# Antibody mutations against a plant CSD domain-containing protein

The target is a CSD domain-containing protein from Viridiplantae: MGENRMTGKVKWFDDQKGYGFISPDDGGDDLFVHQSSIRSEGFRSLADGEEVEYVVESSEGRPKAIEVTGPNGNPFMQDNFS

The starting antibody Fv, with heavy chain (HC) and light chain (LC) each numbered sequentially: VH: EVQLVESGGGLVKPGGSLKLSCAASGFTFSDYDMSWVRQTPEKRLEWVAMIKKKGNKTYYPDSVKGRFTISRDNAKNTLYLQMSSLRSEDTAMYYCARNGIKGELEYWGQGTLVTVSS VL: DIQMTQSPASQSASLGESVTITCLASQTVAYVLAWYQQKPGKSPQLLIYAADDLADGVPSRFSGSGSGTKFSFKISSLQAEDFVSYYCQQSYLPPYTFGGGTKLEIK

Predicted starting complex, target first:
Amino acid sequence: MGENRMTGKVKWFDDQKGYGFISPDDGGDDLFVHQSSIRSEGFRSLADGEEVEYVVESSEGRPKAIEVTGPNGNPFMQDNFS
Amino acid sequence: EVQLVESGGGLVKPGGSLKLSCAASGFTFSDYDMSWVRQTPEKRLEWVAMIKKKGNKTYYPDSVKGRFTISRDNAKNTLYLQMSSLRSEDTAMYYCARNGIKGELEYWGQGTLVTVSS
Amino acid sequence: DIQMTQSPASQSASLGESVTITCLASQTVAYVLAWYQQKPGKSPQLLIYAADDLADGVPSRFSGSGSGTKFSFKISSLQAEDFVSYYCQQSYLPPYTFGGGTKLEIK
């Protein structure tokens, strides 16, 4: 089973540098996101203000967003709560 | 035009308290995160506090955590820094600054001088 | 905390020369690094953000580069008003630390 997915909004994302930050909907600290963590082969970019779902990775004591999708991209989260 | 005007600096004895204010104008204050930065007599810059635009989260370095409290009043377009348990090493010019979206300090006030001396 | 080691602490140069200032971060700050100029008696002013993006109104003779832990700031064709102090700052992870500064002096 995967971890609980969180929701948030893209604070900003820089297409050329391949990174940005997500502001969690729960008001927590802004989370770093690298383009490699965006789930979709055709969409390795995020738009400012875009609603996203993600998992928080804390493996090195530095939280970041991974498995980043749009709001409709998480059947595991819906299956876990349905 | 963006203006940030600090006030409330002065001479205070060690262990004392002081509250700084920063009056903001020329922009929608509630849309921006805000910071306090100080510059020591040796000209070193030290970030000392940041508050998110909604006022719901604050950040401090260990050197001031527990002694300084940043706050904001979005209805009055004013940023505050409450300083307590002041030490001689807190002597500095204190600047109010507006954070840009990528964390850069886009606009700075003129500063207000805080001197902590016996 | 992320330490920012800025070098050199001071630099002499002549009008028209180019200079490069370096900031080293103790751990990655990705591209989240800014450069500020401070003239005597004035507050700092933003020159560069996100490592290499010029702030509005900043002349193109100023440039930045780098990512991760090593960043460079370059002034091409030095003008008289450029002989002032410069600071880097990371905004990747709180506390948002500054480099120690570089004072640029005319030779």
């Amino acid at each position: 089973m995967g971890e609980n997915r969180m929701t948030g909004k893209v604070k900003w994302f820089d297409d050329q540098k391949g990174y940005g930050f997500i502001s969690p909907d729960d008001g927590g600290d802004d989370l770093f996101v690298h383009q490699s963590s965006i789930r979709s082969e055709g969409f390795r970019s995020l738009a400012d203000g875009e609603e996203v779902e993600y998992v928080v990775e804390s493996s090195e004591g530095r939280p970041k967003a991974i498995e980043v999708t749009g709001p409709n991209g998480n059947p595991f989260m819906q299956d876990n709560f349905s | 035009e963006v203006q940030l005007v600090e006030s409330g600096g002065g001479l205070v004895k060690p262990g004392g308290s002081l509250k700084l204010s920063c009056a903001a104008s020329g922009f929608t204050f509630s849309d921006y995160d805000m910071s306090w930065v100080r510059q020591t007599p040796e000209k070193r810059l030290e970030w000392v506090a940041m508050i998110k635009k909604k006022g719901n989260k604050t950040y401090y370095p260990d050197s001031v955590k527990g002694r300084f409290t940043i706050s904001r009043d979005n209805a009055k377009n004013t940023l505050y820094l409450q300083m307590s348990s002041l030490r001689s090493e807190d002597t500095a010019m204190y600047y109010c600054a507006r954070n840009g979206i990528k964390g850069e300090l886009e606009y700075w006030g003129q500063g207000t001088l805080v001197t902590v001396s016996s | 905390d992320i330490q920012m080691t800025q070098s050199p602490a001071s630099q002499s140069a002549s009008l028209g020369e180019s200079v490069t200032i370096t900031c080293l971060a103790s751990q990655t700050v990705a591209y989240v690094l800014a450069w500020y100029q401070q003239k005597p008696g004035k507050s700092p002013q933003l020159l560069i953000y996100a490592a290499d993006d010029l702030a509005d109104g900043v002349p193109s003779r100023f440039s930045g580069s780098g990512s991760g832990t090593k960043f460079s700031f370059k002034i091409s064709s030095l003008q008289a008003e450029d002989f002032v102090s410069y600071y880097c700052q990371q905004s990747y992870l709180p506390p948002y630390t500054f480099g120690g500064g570089t004072k640029l002096e005319i030779k």

Every structure and binding outcome here comes from computation rather than experiment.

## The LC loops and the target's aromatic residues

What happens with phenylalanine in place of LC Tyr31, glutamine in place of LC Val32 and phenylalanine in place of LC Pro94?

Predicted affinity is higher than for the starting antibody, and this mutant becomes the working design. In CDR-L1, Phe31 rests against target Lys17 and Tyr19 as the tyrosine did. Val32 touched only Tyr19, whereas the longer Gln32 hydrogen-bonds to it and also reaches target Trp12 and Phe21. Phe94, in CDR-L3, makes no lasting contact, and LC Ala30 loses touch with target Phe32. Glutamine's reach and polar tip are a plausible source of the gain, but the mutations are not tested separately.

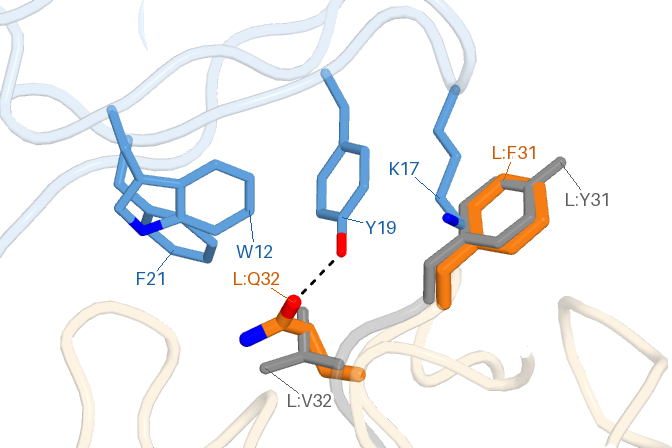
Phenylalanine in place of LC Tyr31 and glutamine in place of LC Val32, with old side chains gray, new ones orange, and target Trp12, Lys17, Tyr19 and Phe21 blue. Here and below, any dashes link polar atoms that lie close in one sampled model; a bond that most other predictions lack is treated as absent in the text.

How does the working design respond to isoleucine in place of LC Phe31 and aspartate in place of LC Tyr92?

The mutant underperforms badly in silico and is dropped. Phe31 lay against target Lys17 and Tyr19, while Tyr92, in CDR-L3, lay against target Phe32 and Arg62 and hydrogen-bonded to Arg62 through its backbone. The mutant cannot be placed reliably on the target, so its contacts are unknown. Losing two flat rings that suit an aromatic surface may be the cause.

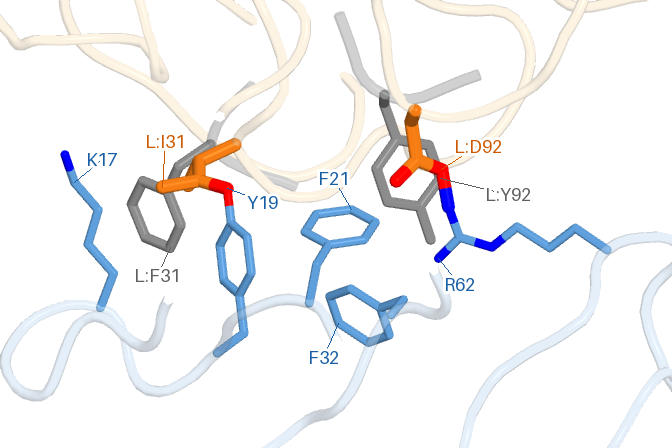
Isoleucine in place of LC Phe31 and aspartate in place of LC Tyr92, with target Lys17, Tyr19, Phe21, Phe32 and Arg62.

What follows from leucine in place of HC Lys102, together with asparagine in place of LC Gln32?

Predicted affinity is much lower, and neither mutation is kept. Lys102, in CDR-H3, laid its chain along target Trp12 and formed a salt bridge with Asp14. Leucine is greasy but uncharged, and asparagine may be too short to reproduce glutamine's hydrogen bond to target Tyr19. With no dependable model of the complex, either could be responsible.

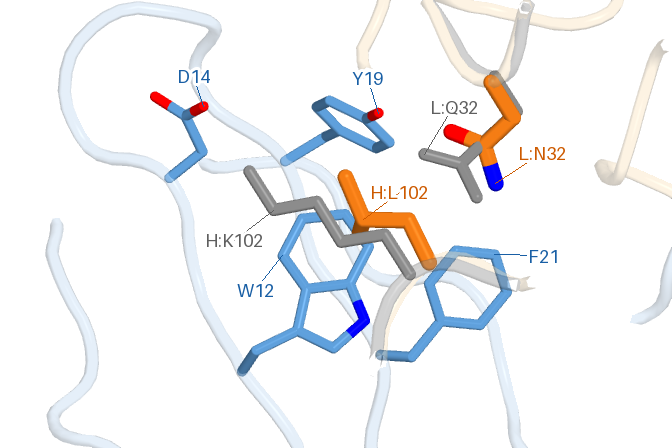
Leucine in place of HC Lys102 and asparagine in place of LC Gln32, laid onto the earlier pose with target Trp12, Asp14, Tyr19 and Phe21.

## Around the target's charged side chains

What is the effect of alanine in place of HC Asp33?

This mutant falls far below the working design in silico and is discarded. Asp33, in CDR-H1, formed a salt bridge with target Lys11, which alanine's methyl group cannot do, and the prediction no longer settles on a binding position. Since nothing else changes, the charge pair appears to be an anchor.

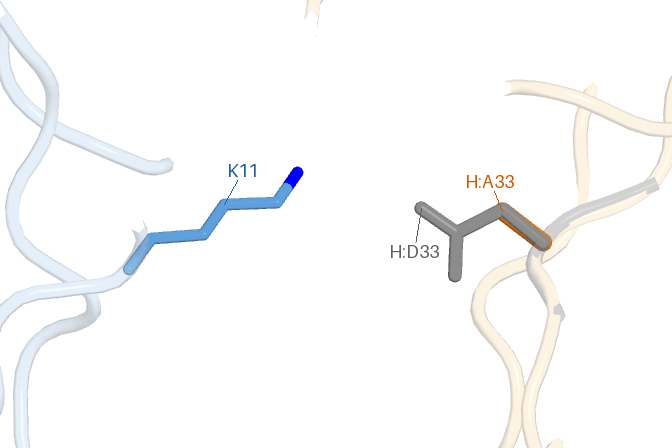
Alanine in place of HC Asp33, laid onto the earlier pose beside target Lys11.

How does a mutant fare with leucine in place of LC Phe31 and glutamate in place of LC Asp52?

Its predicted affinity is far lower, so the working design stands. Both original residues met target Lys17: Phe31 through its ring, which also touched Tyr19, and Asp52, in CDR-L2, through a salt bridge. Leucine stays hydrophobic and glutamate stays negative, yet no trustworthy pose emerges. Shape or length may matter at one or both sites.

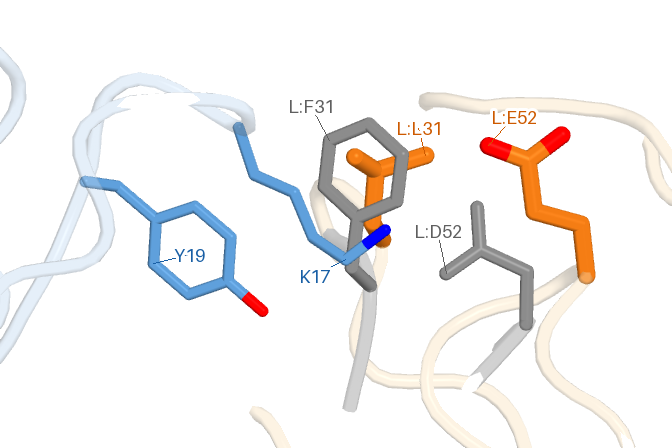
Leucine in place of LC Phe31 and glutamate in place of LC Asp52, with target Lys17 and Tyr19.

What does phenylalanine in place of HC Tyr59 do?

Predicted affinity is lower, and tyrosine is retained. This CDR-H2 residue both touched target Asp29 and hydrogen-bonded to it. Phenylalanine preserves the ring contact but loses the bond. The side chains differ only by a hydroxyl, so that group probably earns its place as a donor to the acid.

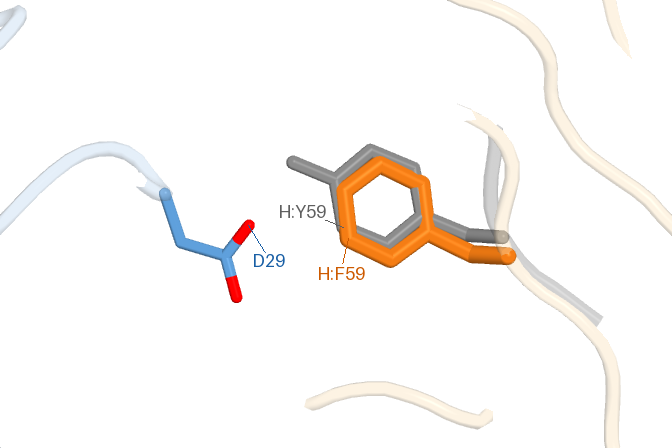
Phenylalanine in place of HC Tyr59, beside target Asp29.

And tyrosine in place of HC Lys102?

The mutant underperforms by a wide margin in silico and is set aside. A ring could in principle stack on target Trp12, where lysine's chain lay, but it offers Asp14 no positive charge. The modelled placement becomes unreliable. As a lone mutation, this points to a need for lysine's charge or its slim, flexible shape.

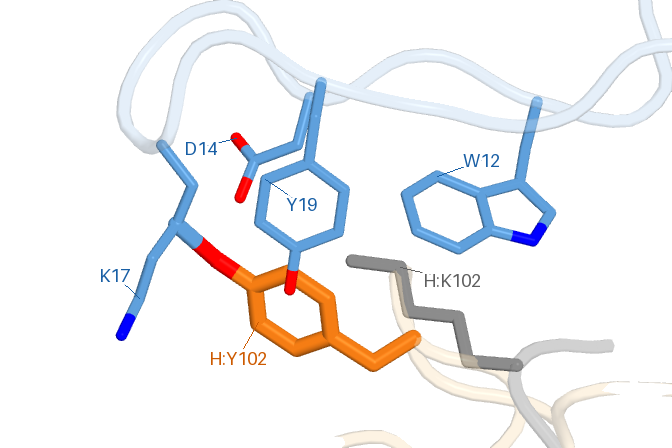
Tyrosine in place of HC Lys102, with target Trp12, Asp14, Lys17 and Tyr19.

What comes of combining valine in place of HC Tyr59, threonine in place of LC Asp53 and glutamine in place of LC Tyr92?

Predicted affinity is much lower, and none of these is carried forward. Valine cannot supply Tyr59's hydrogen bond to target Asp29, and glutamine lacks the ring that met target Phe32 and Arg62. Threonine relieves the closeness of Asp53, in CDR-L2, to the like-charged target Asp14, but also forfeits its salt bridge with Lys17. No clear binding arrangement is predicted, and the damage cannot be apportioned.

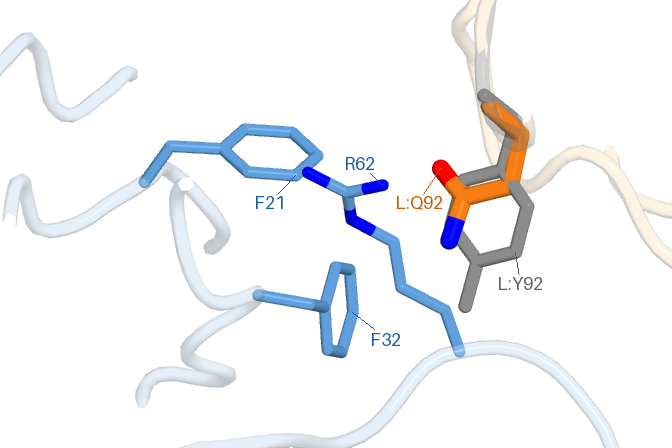
Glutamine in place of LC Tyr92, laid onto the earlier pose with target Phe21, Phe32 and Arg62.

## CDR-L1 and the CDR3 loops

What happens with asparagine in place of LC Phe31?

The mutant does far worse in silico, and Phe31 stays. A small polar amide replaces the ring that covered target Lys17 and Tyr19, and the antibody's position on the target becomes uncertain. This isolates position 31 and, in line with the isoleucine and leucine mutants, suggests that a broad aromatic surface is needed.

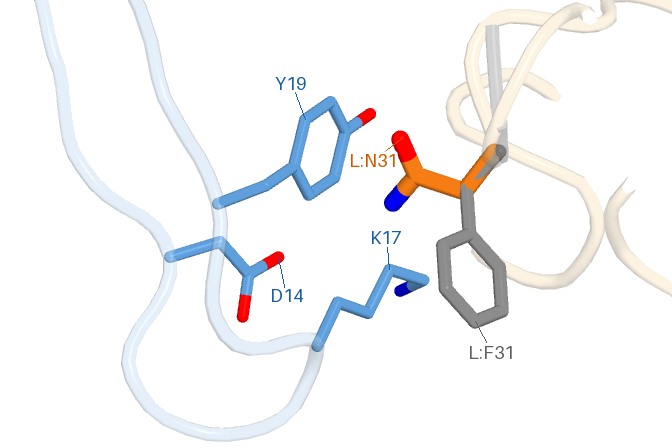
Asparagine in place of LC Phe31, laid onto the earlier pose with target Asp14, Lys17 and Tyr19.

How does the design respond to phenylalanine in place of HC Gly103 and serine in place of LC Leu93?

It outperforms the working design in silico and takes over that role. Gly103, in CDR-H3, had no side chain and no persistent contact, whereas Phe103 lies against target Lys11, Phe21 and Asp30. In CDR-L3, Leu93 touched target Arg62, and the smaller serine touches Gly61 instead. A contact between LC Ala30 and target Tyr19 is lost. Filling unused space beside an aromatic residue is a likely benefit, though serine may contribute too.

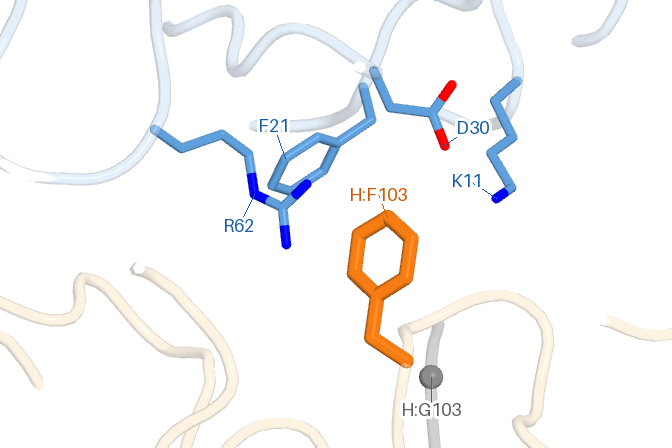
Phenylalanine in place of HC Gly103, with target Lys11, Phe21, Asp30 and Arg62.

What results from alanine in place of HC Lys102?

Predicted affinity drops far below that of the new working design, which keeps its lysine. Alanine only grazes target Trp12, and the salt bridge with Asp14 is gone. HC Ile101 also loses contact with target Lys11, and the backbone of LC Ala50 loses a hydrogen bond to target Lys17. With both a small and a large neutral replacement faring poorly, lysine's combination of reach and charge seems to be what counts.

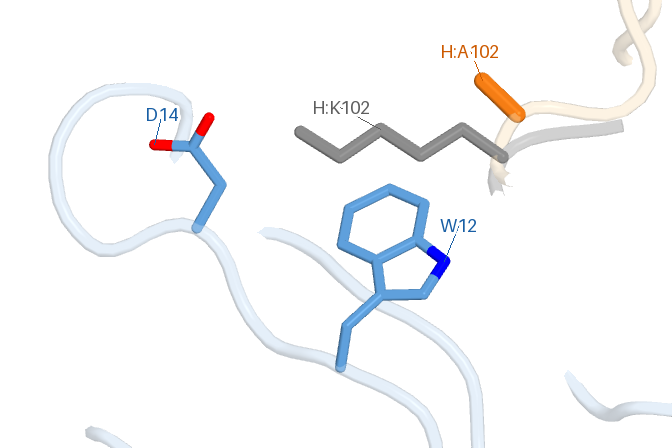
Alanine in place of HC Lys102, with target Trp12 and Asp14.

What about phenylalanine in place of LC Ala30?

Predicted affinity is higher, making this the working design. In the preceding design, this CDR-L1 alanine touches target Phe32. Phenylalanine keeps the same partner but offers it a whole ring. In addition, LC Phe94 gains a backbone-to-backbone hydrogen bond with target Gly61. The single mutation gets the credit, presumably through fuller aromatic contact and a small adjustment of CDR-L3.

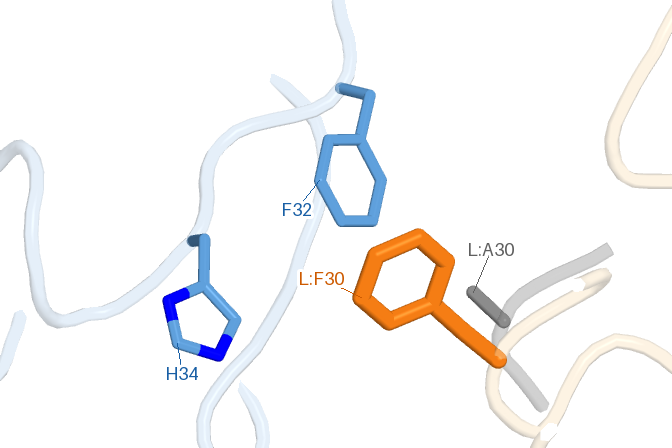
Phenylalanine in place of LC Ala30, with target Phe32 and His34.

How does a mutant with proline in place of LC Phe31 and glutamine in place of LC Tyr92 compare?

It underperforms heavily in silico and is not adopted. The mutations remove the ring against target Lys17 and Tyr19 and the ring against target Phe32, and proline may also distort CDR-L1. No convincing complex is predicted. The newly added LC Phe30 apparently cannot make up for this pair of changes.

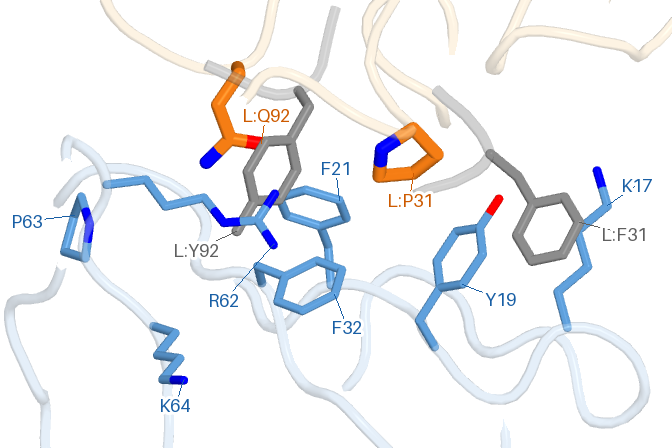
Proline in place of LC Phe31 and glutamine in place of LC Tyr92, with target Lys17, Tyr19, Phe21, Phe32 and Arg62 to Lys64.

What is the outcome with valine in place of HC Ile101, tyrosine in place of HC Lys102 and isoleucine in place of LC Tyr92?

Predicted affinity is far lower, leaving the working design unchanged. Val101 keeps isoleucine's contact and backbone hydrogen bond with target Trp12 but no longer reaches Lys11. Tyr102 touches Trp12 and trades the salt bridge to Asp14 for a hydrogen bond. Ile92 meets target Phe21 and Phe32 but loses the backbone bond to Arg62.

Elsewhere, HC Lys52 and Asn56 lose hydrogen bonds to the backbones of target Gly28 and Gly27, respectively, although HC Asp33 is no longer close to the like-charged target Asp30. Tyrosine at 102 was already very costly alone, so it is a likely contributor here.

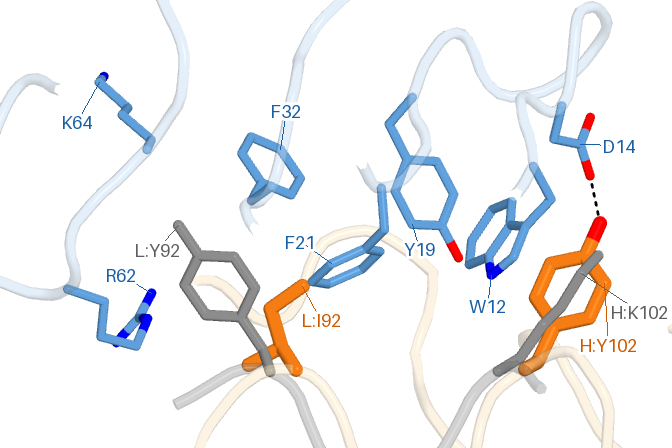
Isoleucine in place of LC Tyr92 and tyrosine in place of HC Lys102, with target residues including Trp12, Asp14, Phe21, Phe32 and Arg62.

What happens with serine in place of HC Ile101, tyrosine in place of HC Phe103 and threonine in place of LC Ser93?

The mutant underperforms in silico and is not kept. Ser101 retains the backbone hydrogen bond to target Trp12 but loses isoleucine's side-chain contacts with Lys11 and Trp12. Tyr103 still touches target Phe21 and Asp30 and now hydrogen-bonds to Lys11 and Asp30, while Thr93 touches Gly61 as serine did. LC Gln32 loses target Phe21, and the backbone bonds from LC Ser91 to target Arg62 and from LC Phe94 to target Gly61 disappear. The new hydrogen bonds seem not to repay these losses, though no mutation can be singled out.

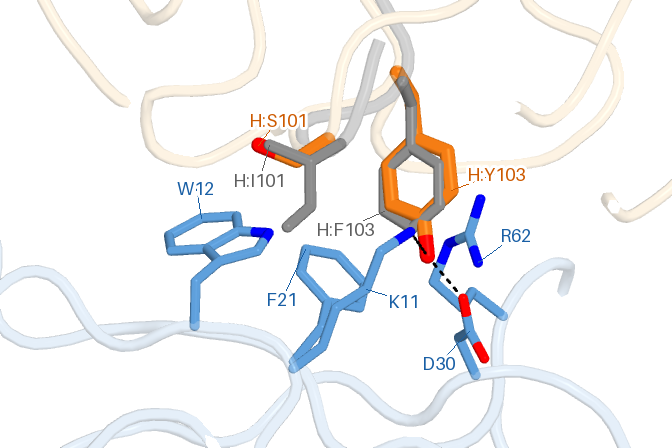
Tyrosine in place of HC Phe103 and serine in place of HC Ile101, with target Lys11, Trp12, Phe21, Asp30 and Arg62.

## The whole interface

The best design carries HC Phe103 and LC Phe30, Phe31, Gln32, Ser93 and Phe94. Its interface is confidently modelled, and its predicted affinity is far higher than the starting antibody's.

Its sequence is: VH: EVQLVESGGGLVKPGGSLKLSCAASGFTFSDYDMSWVRQTPEKRLEWVAMIKKKGNKTYYPDSVKGRFTISRDNAKNTLYLQMSSLRSEDTAMYYCARNGIKFELEYWGQGTLVTVSS VL: DIQMTQSPASQSASLGESVTITCLASQTVFFQLAWYQQKPGKSPQLLIYAADDLADGVPSRFSGSGSGTKFSFKISSLQAEDFVSYYCQQSYSFPYTFGGGTKLEIK

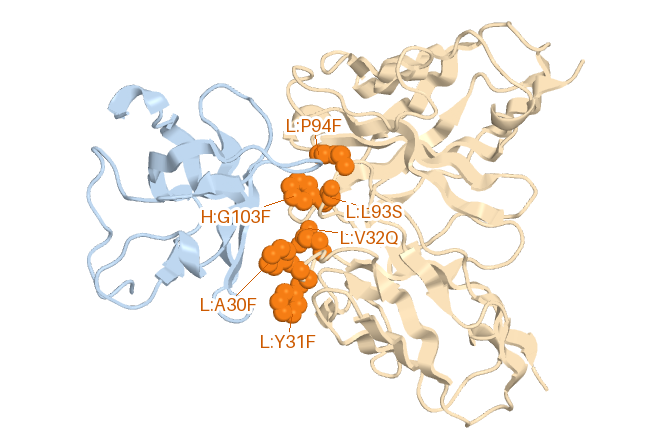
The final complex, with the target pale blue, the antibody pale orange, and side chains that differ from the start as orange spheres.

The predictions favor a binder that covers the target's aromatic residues and pairs with the charges around them. Rings suit LC 30 and LC 92 against target Phe32, LC 31 against Lys17 and Tyr19, and HC 103 against Phe21. LC Gln32 adds a hydrogen bond to target Tyr19, and HC Ile101 provides hydrophobic contact with Lys11 and Trp12. The support is most direct at LC 30 and LC 31, since the other positions change only in combination.

Among polar contacts, the predictions most clearly favor an acid at HC 33 for target Lys11, lysine at HC 102 for Trp12 and Asp14, and tyrosine's hydroxyl at HC 59 for Asp29. The best design also pairs HC Lys52 with target Asp30, HC Lys57 with Asp29, and LC Asp52 and Asp53 with Lys17, while the CDR-L3 backbone bonds to target Gly61 and Arg62.

The changes to avoid, by these predictions, are neutralizing HC 33 or HC 102, removing the hydroxyl at HC 59, and giving up the ring at LC 31 or, less certainly, LC 92.